# Side-chain changes in an antibody Fv modelled against a uracil-DNA glycosylase-like protein

The target is a uracil-DNA glycosylase-like domain-containing protein, whose residues carry no prefix here: MLRGFPPVAAADTHTLILGSFPGEASLAATQYYAHPRNQFWRLLGAVLDEPLAELAYDERLRRVLAHGIGVWDVLAACTREGSLDAAIRNASPNDFASLRAHAPKLAKVCFNGKTAGRFAPVIGAAGYATLVLPSSSPANAMLSFDQKLRLWRDILT

The starting Fv has heavy (H:) and light (L:) chains, each numbered sequentially: VH: EVQLVESGGSVVQPGRALRLSCAASGITISKKVMYWVRQAPGKGLEWLGVIFKGDDATYYADSVKGRFTISRDNSKNTLYLQMNSLRIEDTAVYYCAKFGVITDSGGYALDVWGQGTTVTVSS VL: QSVLTQPRSVSGSPGQSVTISCTGTSSNIGGGYYVSWYQQHPGKAPKFMIYDVSKRPSGVPDRFSGSKSGNTASLIISGLQAEDEADYYCSSSASGSLSVFGGGTQLTVL

Co-folded model of the target and the binder:
Amino acid sequence: MLRGFPPVAAADTHTLILGSFPGEASLAATQYYAHPRNQFWRLLGAVLDEPLAELAYDERLRRVLAHGIGVWDVLAACTREGSLDAAIRNASPNDFASLRAHAPKLAKVCFNGKTAGRFAPVIGAAGYATLVLPSSSPANAMLSFDQKLRLWRDILT
Amino acid sequence: EVQLVESGGSVVQPGRALRLSCAASGITISKKVMYWVRQAPGKGLEWLGVIFKGDDATYYADSVKGRFTISRDNSKNTLYLQMNSLRIEDTAVYYCAKFGVITDSGGYALDVWGQGTTVTVSS
Amino acid sequence: QSVLTQPRSVSGSPGQSVTISCTGTSSNIGGGYYVSWYQQHPGKAPKFMIYDVSKRPSGVPDRFSGSKSGNTASLIISGLQAEDEADYYCSSSASGSLSVFGGGTQLTVL
């Protein structure tokens, strides 16, 4: 049984970005989006106009939080061979009701990829604005970086 | 039409302090990530430090940490480098430079540089 | 001093090609971080020439190109012209620091 990470959020967090579950590189490093070819930090850095991908991990988190943005995943636990979302089995979701305790000013939830995006209706029903983003995973070769970035810029709207 | 102009370089004795300025035009300096870089005579480029937009968080190279401080005055659209406890090895041309994101790929670079200001530390 | 190693000098004749190497480690160039290149003429500030290993900003001639293999990035200048005589610096991110520069390469056009 694989287990995910706690949320990265603060009292002034207004926007949360949810992935599905950490990949193998992320679990090994105990860091969100640690795989060197994952575009998360480069996409978010471009959205925020900051060199996130060049920072040490702890500083990336401080910069994201300073912008009122949090990071988490939709799944708390699963079984999986490899790192692909299609291989996820026996999944247990995170407790979304706890979002208010972590970030009482949270108003918007963005979903990094289709697997996480399946939770958009239940999160929207709880009163949050929702946005499903093209996945930052290197497995998403359907869109160019610029095409993904154009959609990712809506994180700030 | 983005332009950065450094000033304040002079000849000073070891142990003294000096403040450099970087006046910006064509951008709002408080909305940009800004760097200081130096080049000793006949040597290569050395990163000194960075100031982030918004909360003005700063980071420094080990060679200057504790002695140099980056700040900005948003009303004057000007970046500063306060250099304390100057040493002979701090002799260099000092540049300010702007961080830029290349949107078609998310690449990073210092896309605009000033012309530099010369600091000479000698007894 | 520099964790990125460049040859001190290279030379070439007008119309020919030269390659300037920039060798790092698995912590920077080899670790999936991108490489930028800067040109500096004597007495002038550096000019941004190559980003993301191989891409050119607007206004940089297409005779400047770049590549990366393993821990080594390369700047390739084809069709050498007299104005290409300058110092060239690579730059890459490193884990735990924002950027590092190579030691620089002096290009002479003979």
């Amino acid at each position: 049984m694989l287990r995910g990470f706690p949320p990265v959020a603060a009292a002034d967090t207004h926007t949360l970005i949810l992935g599905s579950f950490p990949g193998e590189a992320s679990l090994a490093a105990t860091q969100y989006y640690a795989h060197p070819r994952n575009q998360f930090w480069r996409l978010l850095g471009a959205v925020l106009d900051e060199p996130l991908a060049e920072l040490a991990y702890d500083e990336r988190l401080r910069r994201v939080l300073a912008h009122g943005i949090g990071v988490w995943d939709v799944l708390a636990a699963c079984t999986r061979e490899g790192s692909l979302d299609a291989a996820i089995r026996n999944a247990s979701p995170n407790d979304f009701a706890s979002l208010r305790a972590h970030a009482p000013k949270l108003a918007k939830v963005c979903f990094n990829g289709k697997t996480a995006g399946r939770f958009a209706p239940v999160i929207g029903a709880a009163g949050y604005a929702t946005l499903v983003l093209p996945s930052s995973s290197p497995a998403n070769a359907m869109l160019s970086f610029d095409q993904k970035l154009r959609l990712w810029r809506d994180i700030l709207t | 039409e983005v332009q950065l102009v450094e000033s304040g370089g002079s000849v000073v004795q070891p142990g003294r302090a000096l403040r450099l300025s970087c006046a910006a035009s064509g951008i709002t300096i408080s909305k940009k990530v800004m760097y200081w870089v130096r080049q000793a005579p006949g040597k290569g480029l050395e990163w000194l430090g960075v100031i982030f937009k918004g909360d003005d968080a700063t980071y420094y190279a080990d060679s200057v940490k504790g002695r140099f401080t980056i700040s900005r005055d948003n009303s004057k659209n000007t970046l500063y480098l306060q250099m304390n406890s100057l040493r002979i090895e701090d002799t260099a041309v000092y540049y300010c430079a702007k961080f830029g994101v290349i949107t078609d790929s998310g690449g990073y670079a210092l896309d605009v540089w000033g012309q530099g200001t010369t600091v000479t530390v000698s007894s | 001093q520099s964790v990125l190693t460049q040859p001190r000098s290279v030379s070439g004749s007008p119309g020919q090609s030269v390659t300037i190497s920039c060798t790092g480690t698995s912590s920077n160039i080899g670790g999936g971080y991108y490489v930028s290149w800067y040109q500096q003429h004597p007495g002038k500030a550096p000019k941004f020439m190559i980003y993301d290993v191989s891409k050119r900003p607007s206004g940089v001639p297409d005779r400047f190109s770049g590549s990366k293999s393993g821990n080594t990035a390369s700047l390739i200048i084809s069709g050498l012209q007299a104005e290409d005589e300058a110092d060239y610096y690579c730059s890459s991110s490193a884990s735990g620091s924002l950027s590092v520069f190579g030691g620089g390469t002096q290009l002479t056009v003979l």

All structures and binding effects are computed rather than measured.

## The heavy-chain loops

In the first round, H:Y59L is predicted to stabilize the complex greatly, and the variant becomes the template. H:Tyr59, in CDR-H2, both hydrogen-bonds to Glu59 of the target and rests against it. Leucine keeps only the packing, which suggests that a compact nonpolar fit matters more here than an exposed hydrogen bond.

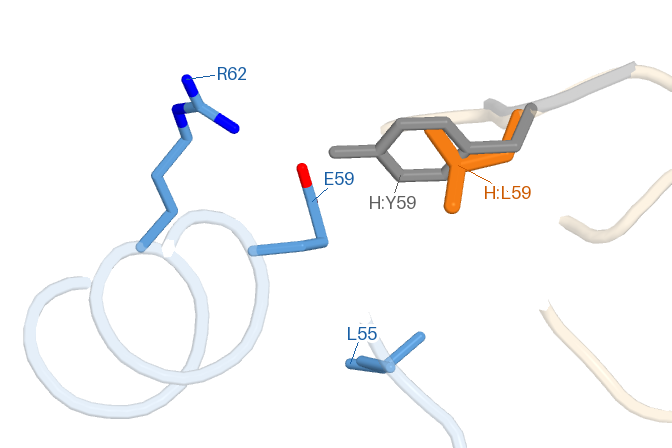
H:Y59L beside Leu55, Glu59 and Arg62, with the old side chain in gray, the new one in orange and target residues in blue. Each close-up shows one of several predicted models, with close polar atoms joined by dashes; the description keeps to bonds found in a majority of the models.

The pair H:Y35F and H:Y108P sharply impairs predicted binding and is discarded. H:Tyr35 in CDR-H1 only grazes Pro51 and Glu54, and phenylalanine makes no lasting contact. H:Tyr108 in CDR-H3 lies against Pro51, Ala53 and Glu54 and hydrogen-bonds to the backbone of Leu52 and Ala53, whereas proline meets only Glu54. That is the more visible loss, though the two effects cannot be separated.

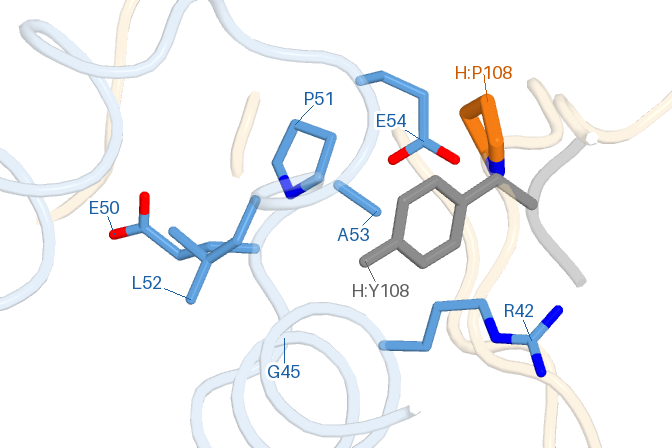
H:Y108P with Arg42, Gly45 and the stretch from Glu50 to Glu54.

For modelled binding, H:V33P with H:G106L is highly detrimental. H:Val33 in CDR-H1 covers Glu50 and Pro51, but proline reaches only Pro51. Leucine trades the backbone hydrogen bond between H:Gly106 and Arg42 for packing against Gln39, Arg42 and Phe145, while H:Tyr108 loses its bond to Ala53. Either change could distort its loop, and neither is kept.

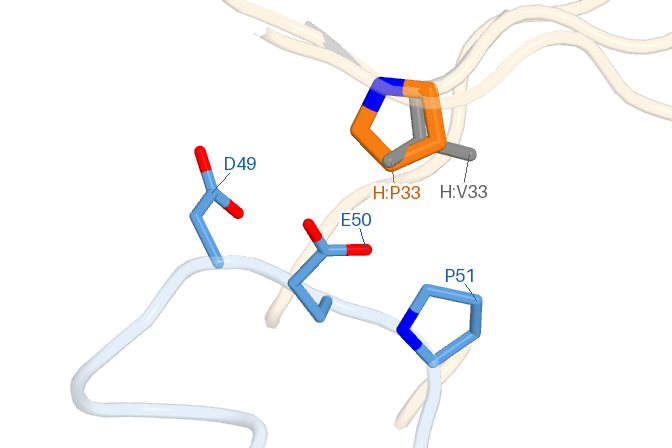
H:V33P next to Asp49, Glu50 and Pro51.

H:L59H is computed to destabilize the complex severely. Histidine gives up leucine's packing on Glu59 and finds no steady partner, so a polar ring seems a poor substitute.

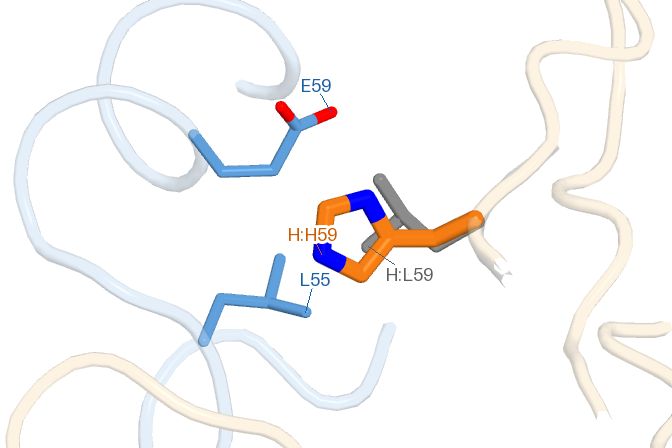
H:L59H with Leu55 and Glu59.

H:G106E lowers predicted affinity. Glutamate preserves the backbone bond to Arg42 and adds packing on Arg42 and Phe145. Other contacts shift: H:Tyr108 exchanges its bond to the Ala53 backbone for one to that of Arg42, and H:Lys53 leaves His67. Glycine may allow a CDR-H3 conformation that side chains disturb, and it stays.

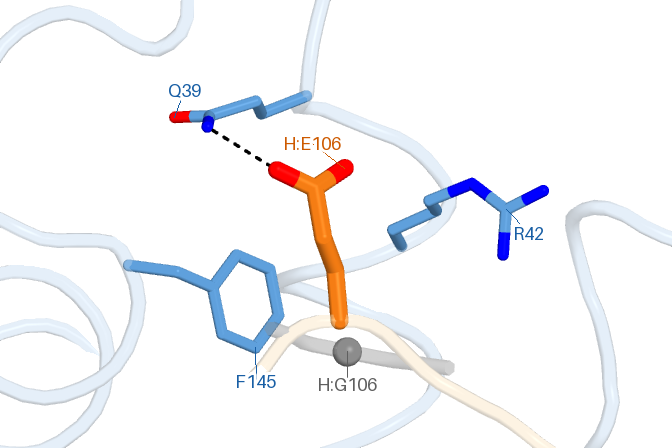
H:G106E among Gln39, Arg42 and Phe145.

The combination of H:F52L and H:T103E is very unfavorable in the model, which cannot place the variant reliably. In the template, H:Phe52 of CDR-H2 spans Pro51, Leu55 and Arg63, and H:Thr103 of CDR-H3 leans on Leu149. Shrinking the former or putting a charge beside Leu149 could each be costly, but the new contacts are unknown.

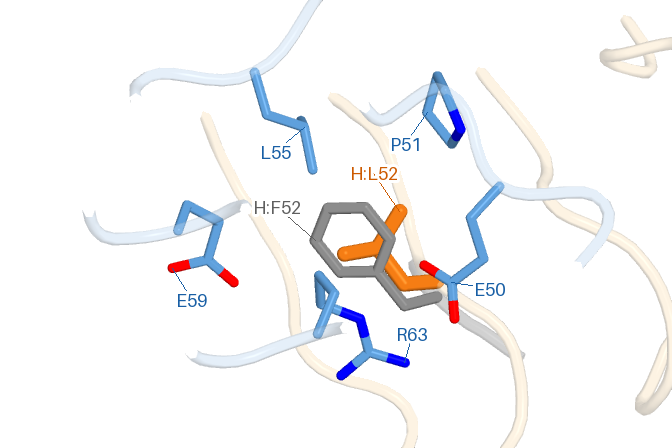
H:F52L with Glu50, Pro51, Leu55, Glu59 and Arg63.

## The light chain and the CDR-H3 base

Together, L:K55N and L:S93D stabilize the predicted complex, and both enter the template. Position L:55, in CDR-L2, has no steady target contact with either residue. In CDR-L3, L:Ser93 packs on Glu54, while aspartate also forms a salt bridge with Arg42, and nearby L:Gly96 gains a backbone bond to Glu54. Charge pairing is a plausible explanation, although neither change is tested alone.

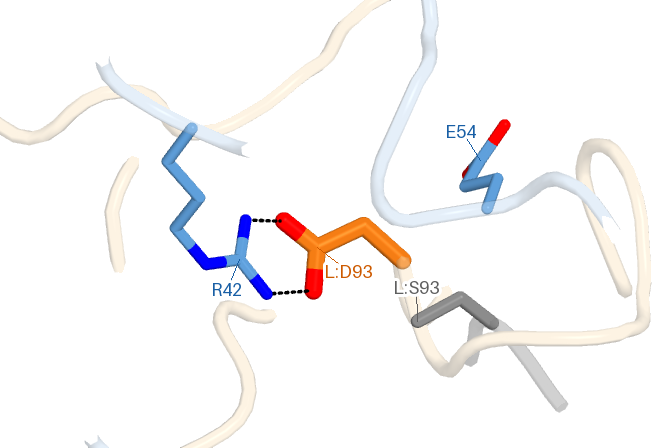
L:S93D with Arg42 and Glu54.

H:A109I improves predicted binding and is carried forward. Neither alanine nor isoleucine at this CDR-H3 position makes a lasting target contact, so the contacts do not explain the gain. The larger side chain might support the loop from within.

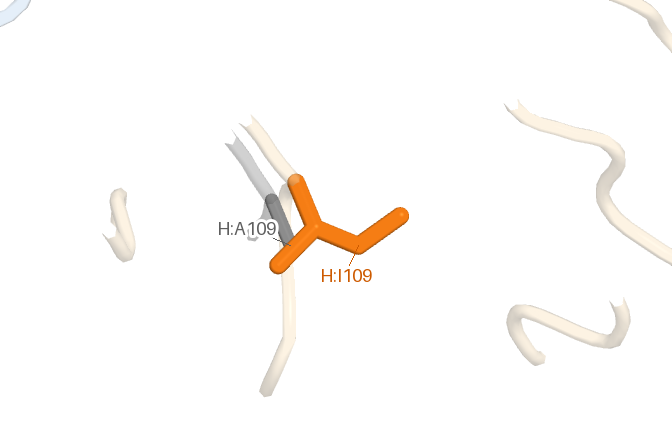
H:A109I, with no target residue near enough to be drawn.

## Contacts from Arg42 to Glu59

For predicted binding, the double reversion H:L59Y and L:D93S is strongly detrimental. Tyrosine recovers its hydrogen bond to Glu59, while serine forfeits the Arg42 salt bridge and rests on Glu54. The result agrees with the first round but does not isolate the contribution of L:Asp93.

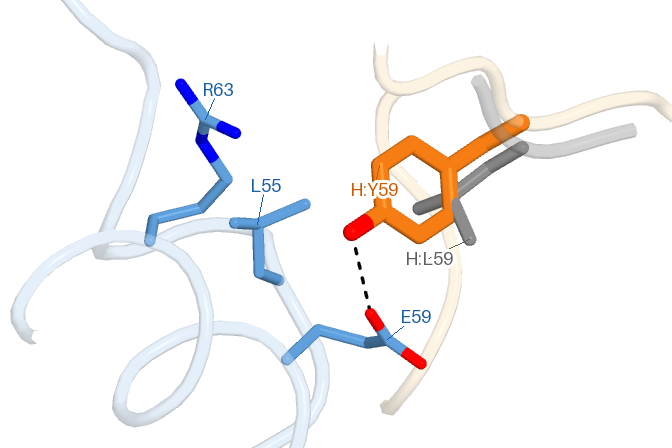
H:L59Y with Leu55, Glu59 and Arg63.

L:L98Q leaves the computed stability essentially unchanged, so leucine stays. L:Leu98 in CDR-L3 touches Pro51, Glu54 and Leu55, and glutamine only Leu55. A new backbone bond between L:Ser97 and Glu54 may offset the lost packing.

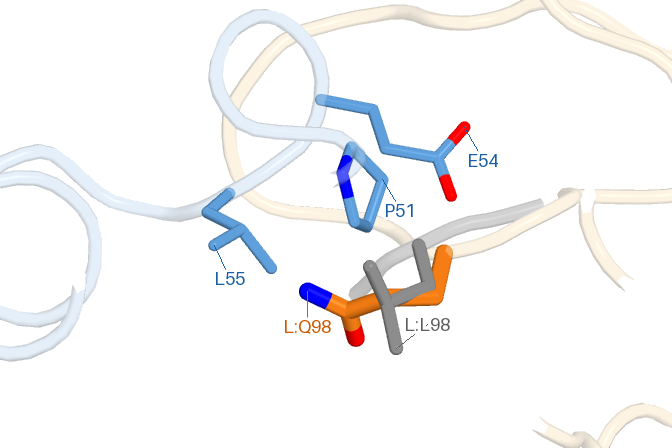
L:L98Q beside Pro51, Glu54 and Leu55.

H:L59P weakens modelled binding. Proline hardly reaches Glu59, and the CDR-H2 contacts rearrange. H:Asp56 gains salt bridges to Arg62 and Arg63 and H:Thr58 bonds to Arg62, but H:Asp55 loses its bridge to Arg63 and H:Lys53 leaves Glu50. The new polar contacts apparently fail to repay these losses.

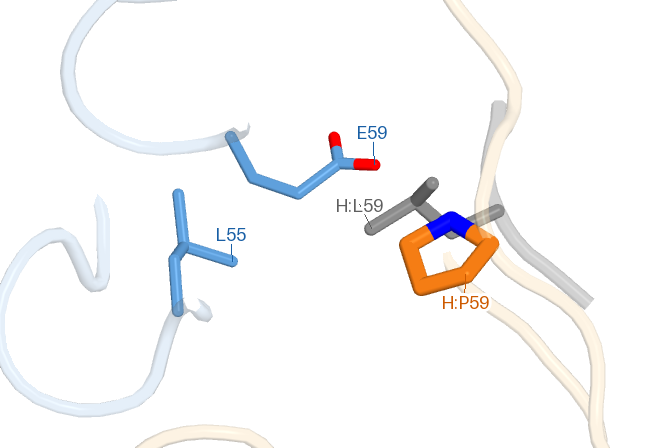
H:L59P with Leu55 and Glu59.

Pairing H:G106E with L:Y34S is predicted to be very harmful. Glutamate keeps glycine's backbone bond, packs on Arg42 and Phe145, and adds an Arg42 salt bridge and a hydrogen bond to Gln39. In CDR-L1, however, serine scarcely brushes Arg42, on which L:Tyr34 packs. H:Tyr108 also loses its bond to Leu52, and L:Asp93 lies near the like-charged Glu54. Since H:G106E is unfavorable alone on an earlier template, serine cannot be assigned the whole loss.

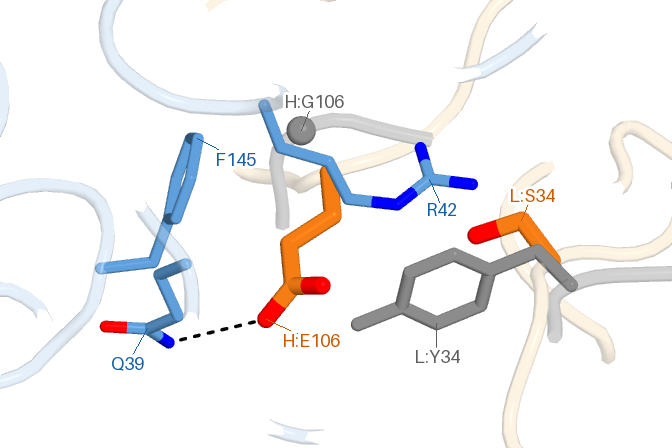
H:G106E and L:Y34S with Gln39, Arg42 and Phe145.

H:V33R greatly destabilizes the modelled complex, leaving no dependable binding geometry. Arginine might seem a natural partner for Asp49 and Glu50, but it is probably too long for the space where valine meets Glu50 and Pro51.

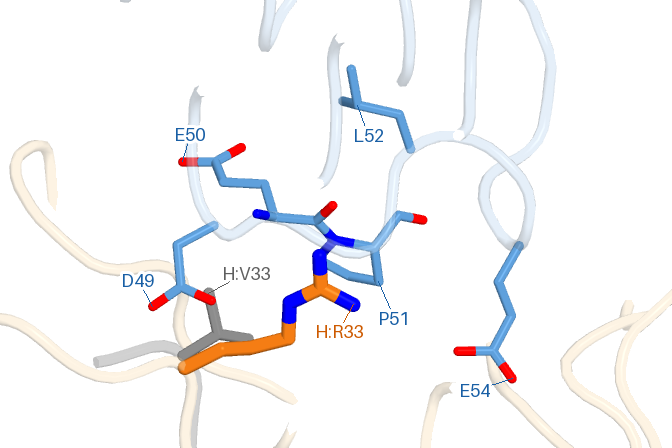
H:V33R laid onto the template's pose, with Asp49, Glu50, Pro51, Leu52 and Glu54.

H:Y35I with H:Y108L markedly impairs predicted binding. H:Tyr35 hydrogen-bonds to Glu54 in this template, and isoleucine loses contact. Leucine retains the packing of H:Tyr108 on Pro51, Ala53 and Glu54, but not its bonds to the target backbone. Salt bridges gained elsewhere, H:Lys32 to Asp49 and L:Asp52 to Arg42, do not rescue the variant. The tyrosine hydroxyls likely matter, though their individual shares remain unresolved.

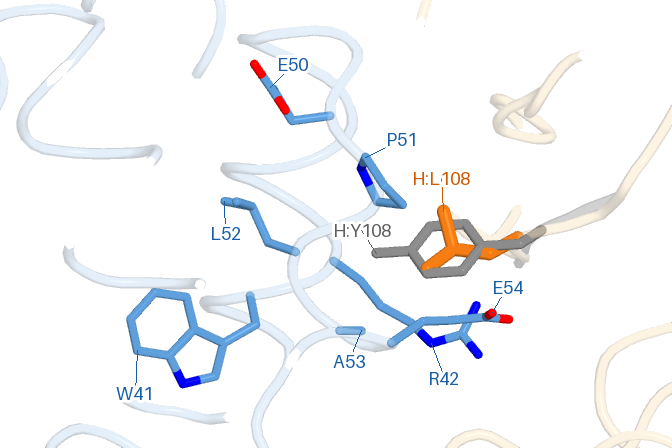
H:Y108L with Trp41, Arg42 and the stretch from Glu50 to Glu54.

For computed affinity, H:L59F is highly detrimental, even though phenylalanine keeps leucine's contact with Glu59 and also reaches Leu55. The contacts offer no explanation. With tyrosine, histidine and proline also trailing leucine, the site appears to prefer a flexible, branched aliphatic side chain to a ring.

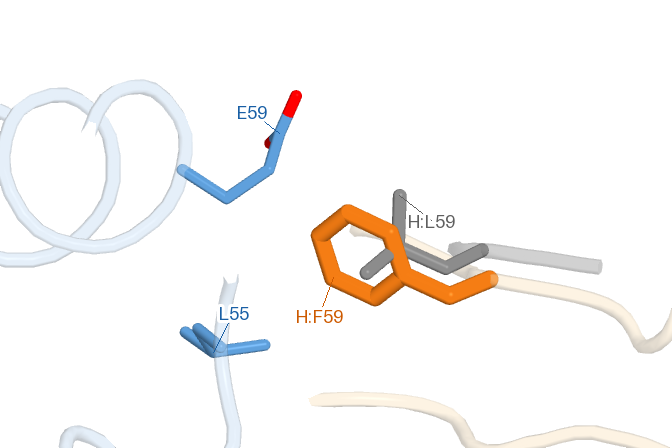
H:L59F with Leu55 and Glu59.

## The surface at Asp49, Glu50 and Pro51

H:F99Y is predicted to destabilize the complex substantially. H:Phe99 in CDR-H3 lies across Asp49, Glu50 and Pro51, whereas tyrosine leaves Asp49 and hydrogen-bonds to the Glu50 backbone. H:Tyr108 loses its bond to Leu52, and the backbone bond to Arg42 passes from H:Gly106 to H:Ser105. Accommodating the hydroxyl seems to displace the loop.

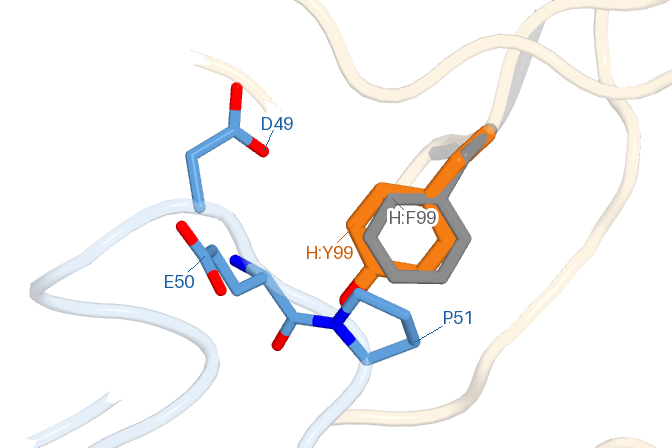
H:F99Y against Asp49, Glu50 and Pro51.

H:F99L hardly moves predicted binding, and the template is retained. Leucine still packs on Glu50 and Pro51, while H:Val101 takes over the contact with Asp49 and H:Lys32 forms a salt bridge to it. The position appears to need nonpolar bulk rather than aromaticity.

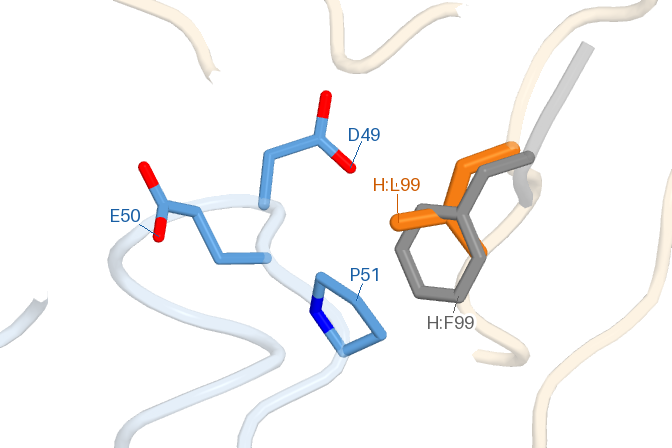
H:F99L against Asp49, Glu50 and Pro51.

## The interface as a whole

The best design carries H:Y59L, H:A109I, L:K55N and L:S93D. It is predicted to bind far better than the starting Fv, with a confidently modelled interface.

Its sequence is: VH: EVQLVESGGSVVQPGRALRLSCAASGITISKKVMYWVRQAPGKGLEWLGVIFKGDDATLYADSVKGRFTISRDNSKNTLYLQMNSLRIEDTAVYYCAKFGVITDSGGYILDVWGQGTTVTVSS VL: QSVLTQPRSVSGSPGQSVTISCTGTSSNIGGGYYVSWYQQHPGKAPKFMIYDVSNRPSGVPDRFSGSKSGNTASLIISGLQAEDEADYYCSSDASGSLSVFGGGTQLTVL

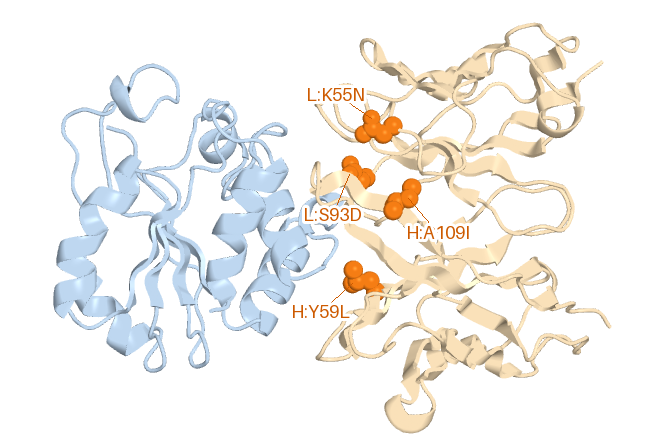
The final complex, with the target in pale blue, the binder in pale orange and side chains that differ from the start as orange spheres.

The predictions favor a binder that covers the target's Asp49 to Leu55 stretch with closely fitting nonpolar groups: valine at H:33, phenylalanine at H:52, and phenylalanine or leucine at H:99. They favor keeping the tyrosines at H:35 and H:108, which bond to Glu54 and the neighboring backbone, although these and H:Phe52 are tested only in paired changes. Leucine is preferred at H:59, against Glu59, and isoleucine at H:109, away from the target, while L:98 tolerates glutamine.

Around this core, the favored design meets Arg42 with L:Asp93, L:Tyr34 and the backbone of H:Gly106, and Arg63 with H:Asp55. The predictions argue against rings at H:59, arginine at H:33, a hydroxyl at H:99 and bulky side chains at H:106. On this surface, an added hydrogen bond or salt bridge often fails to improve modelled binding when it comes at the expense of existing packing or backbone bonds.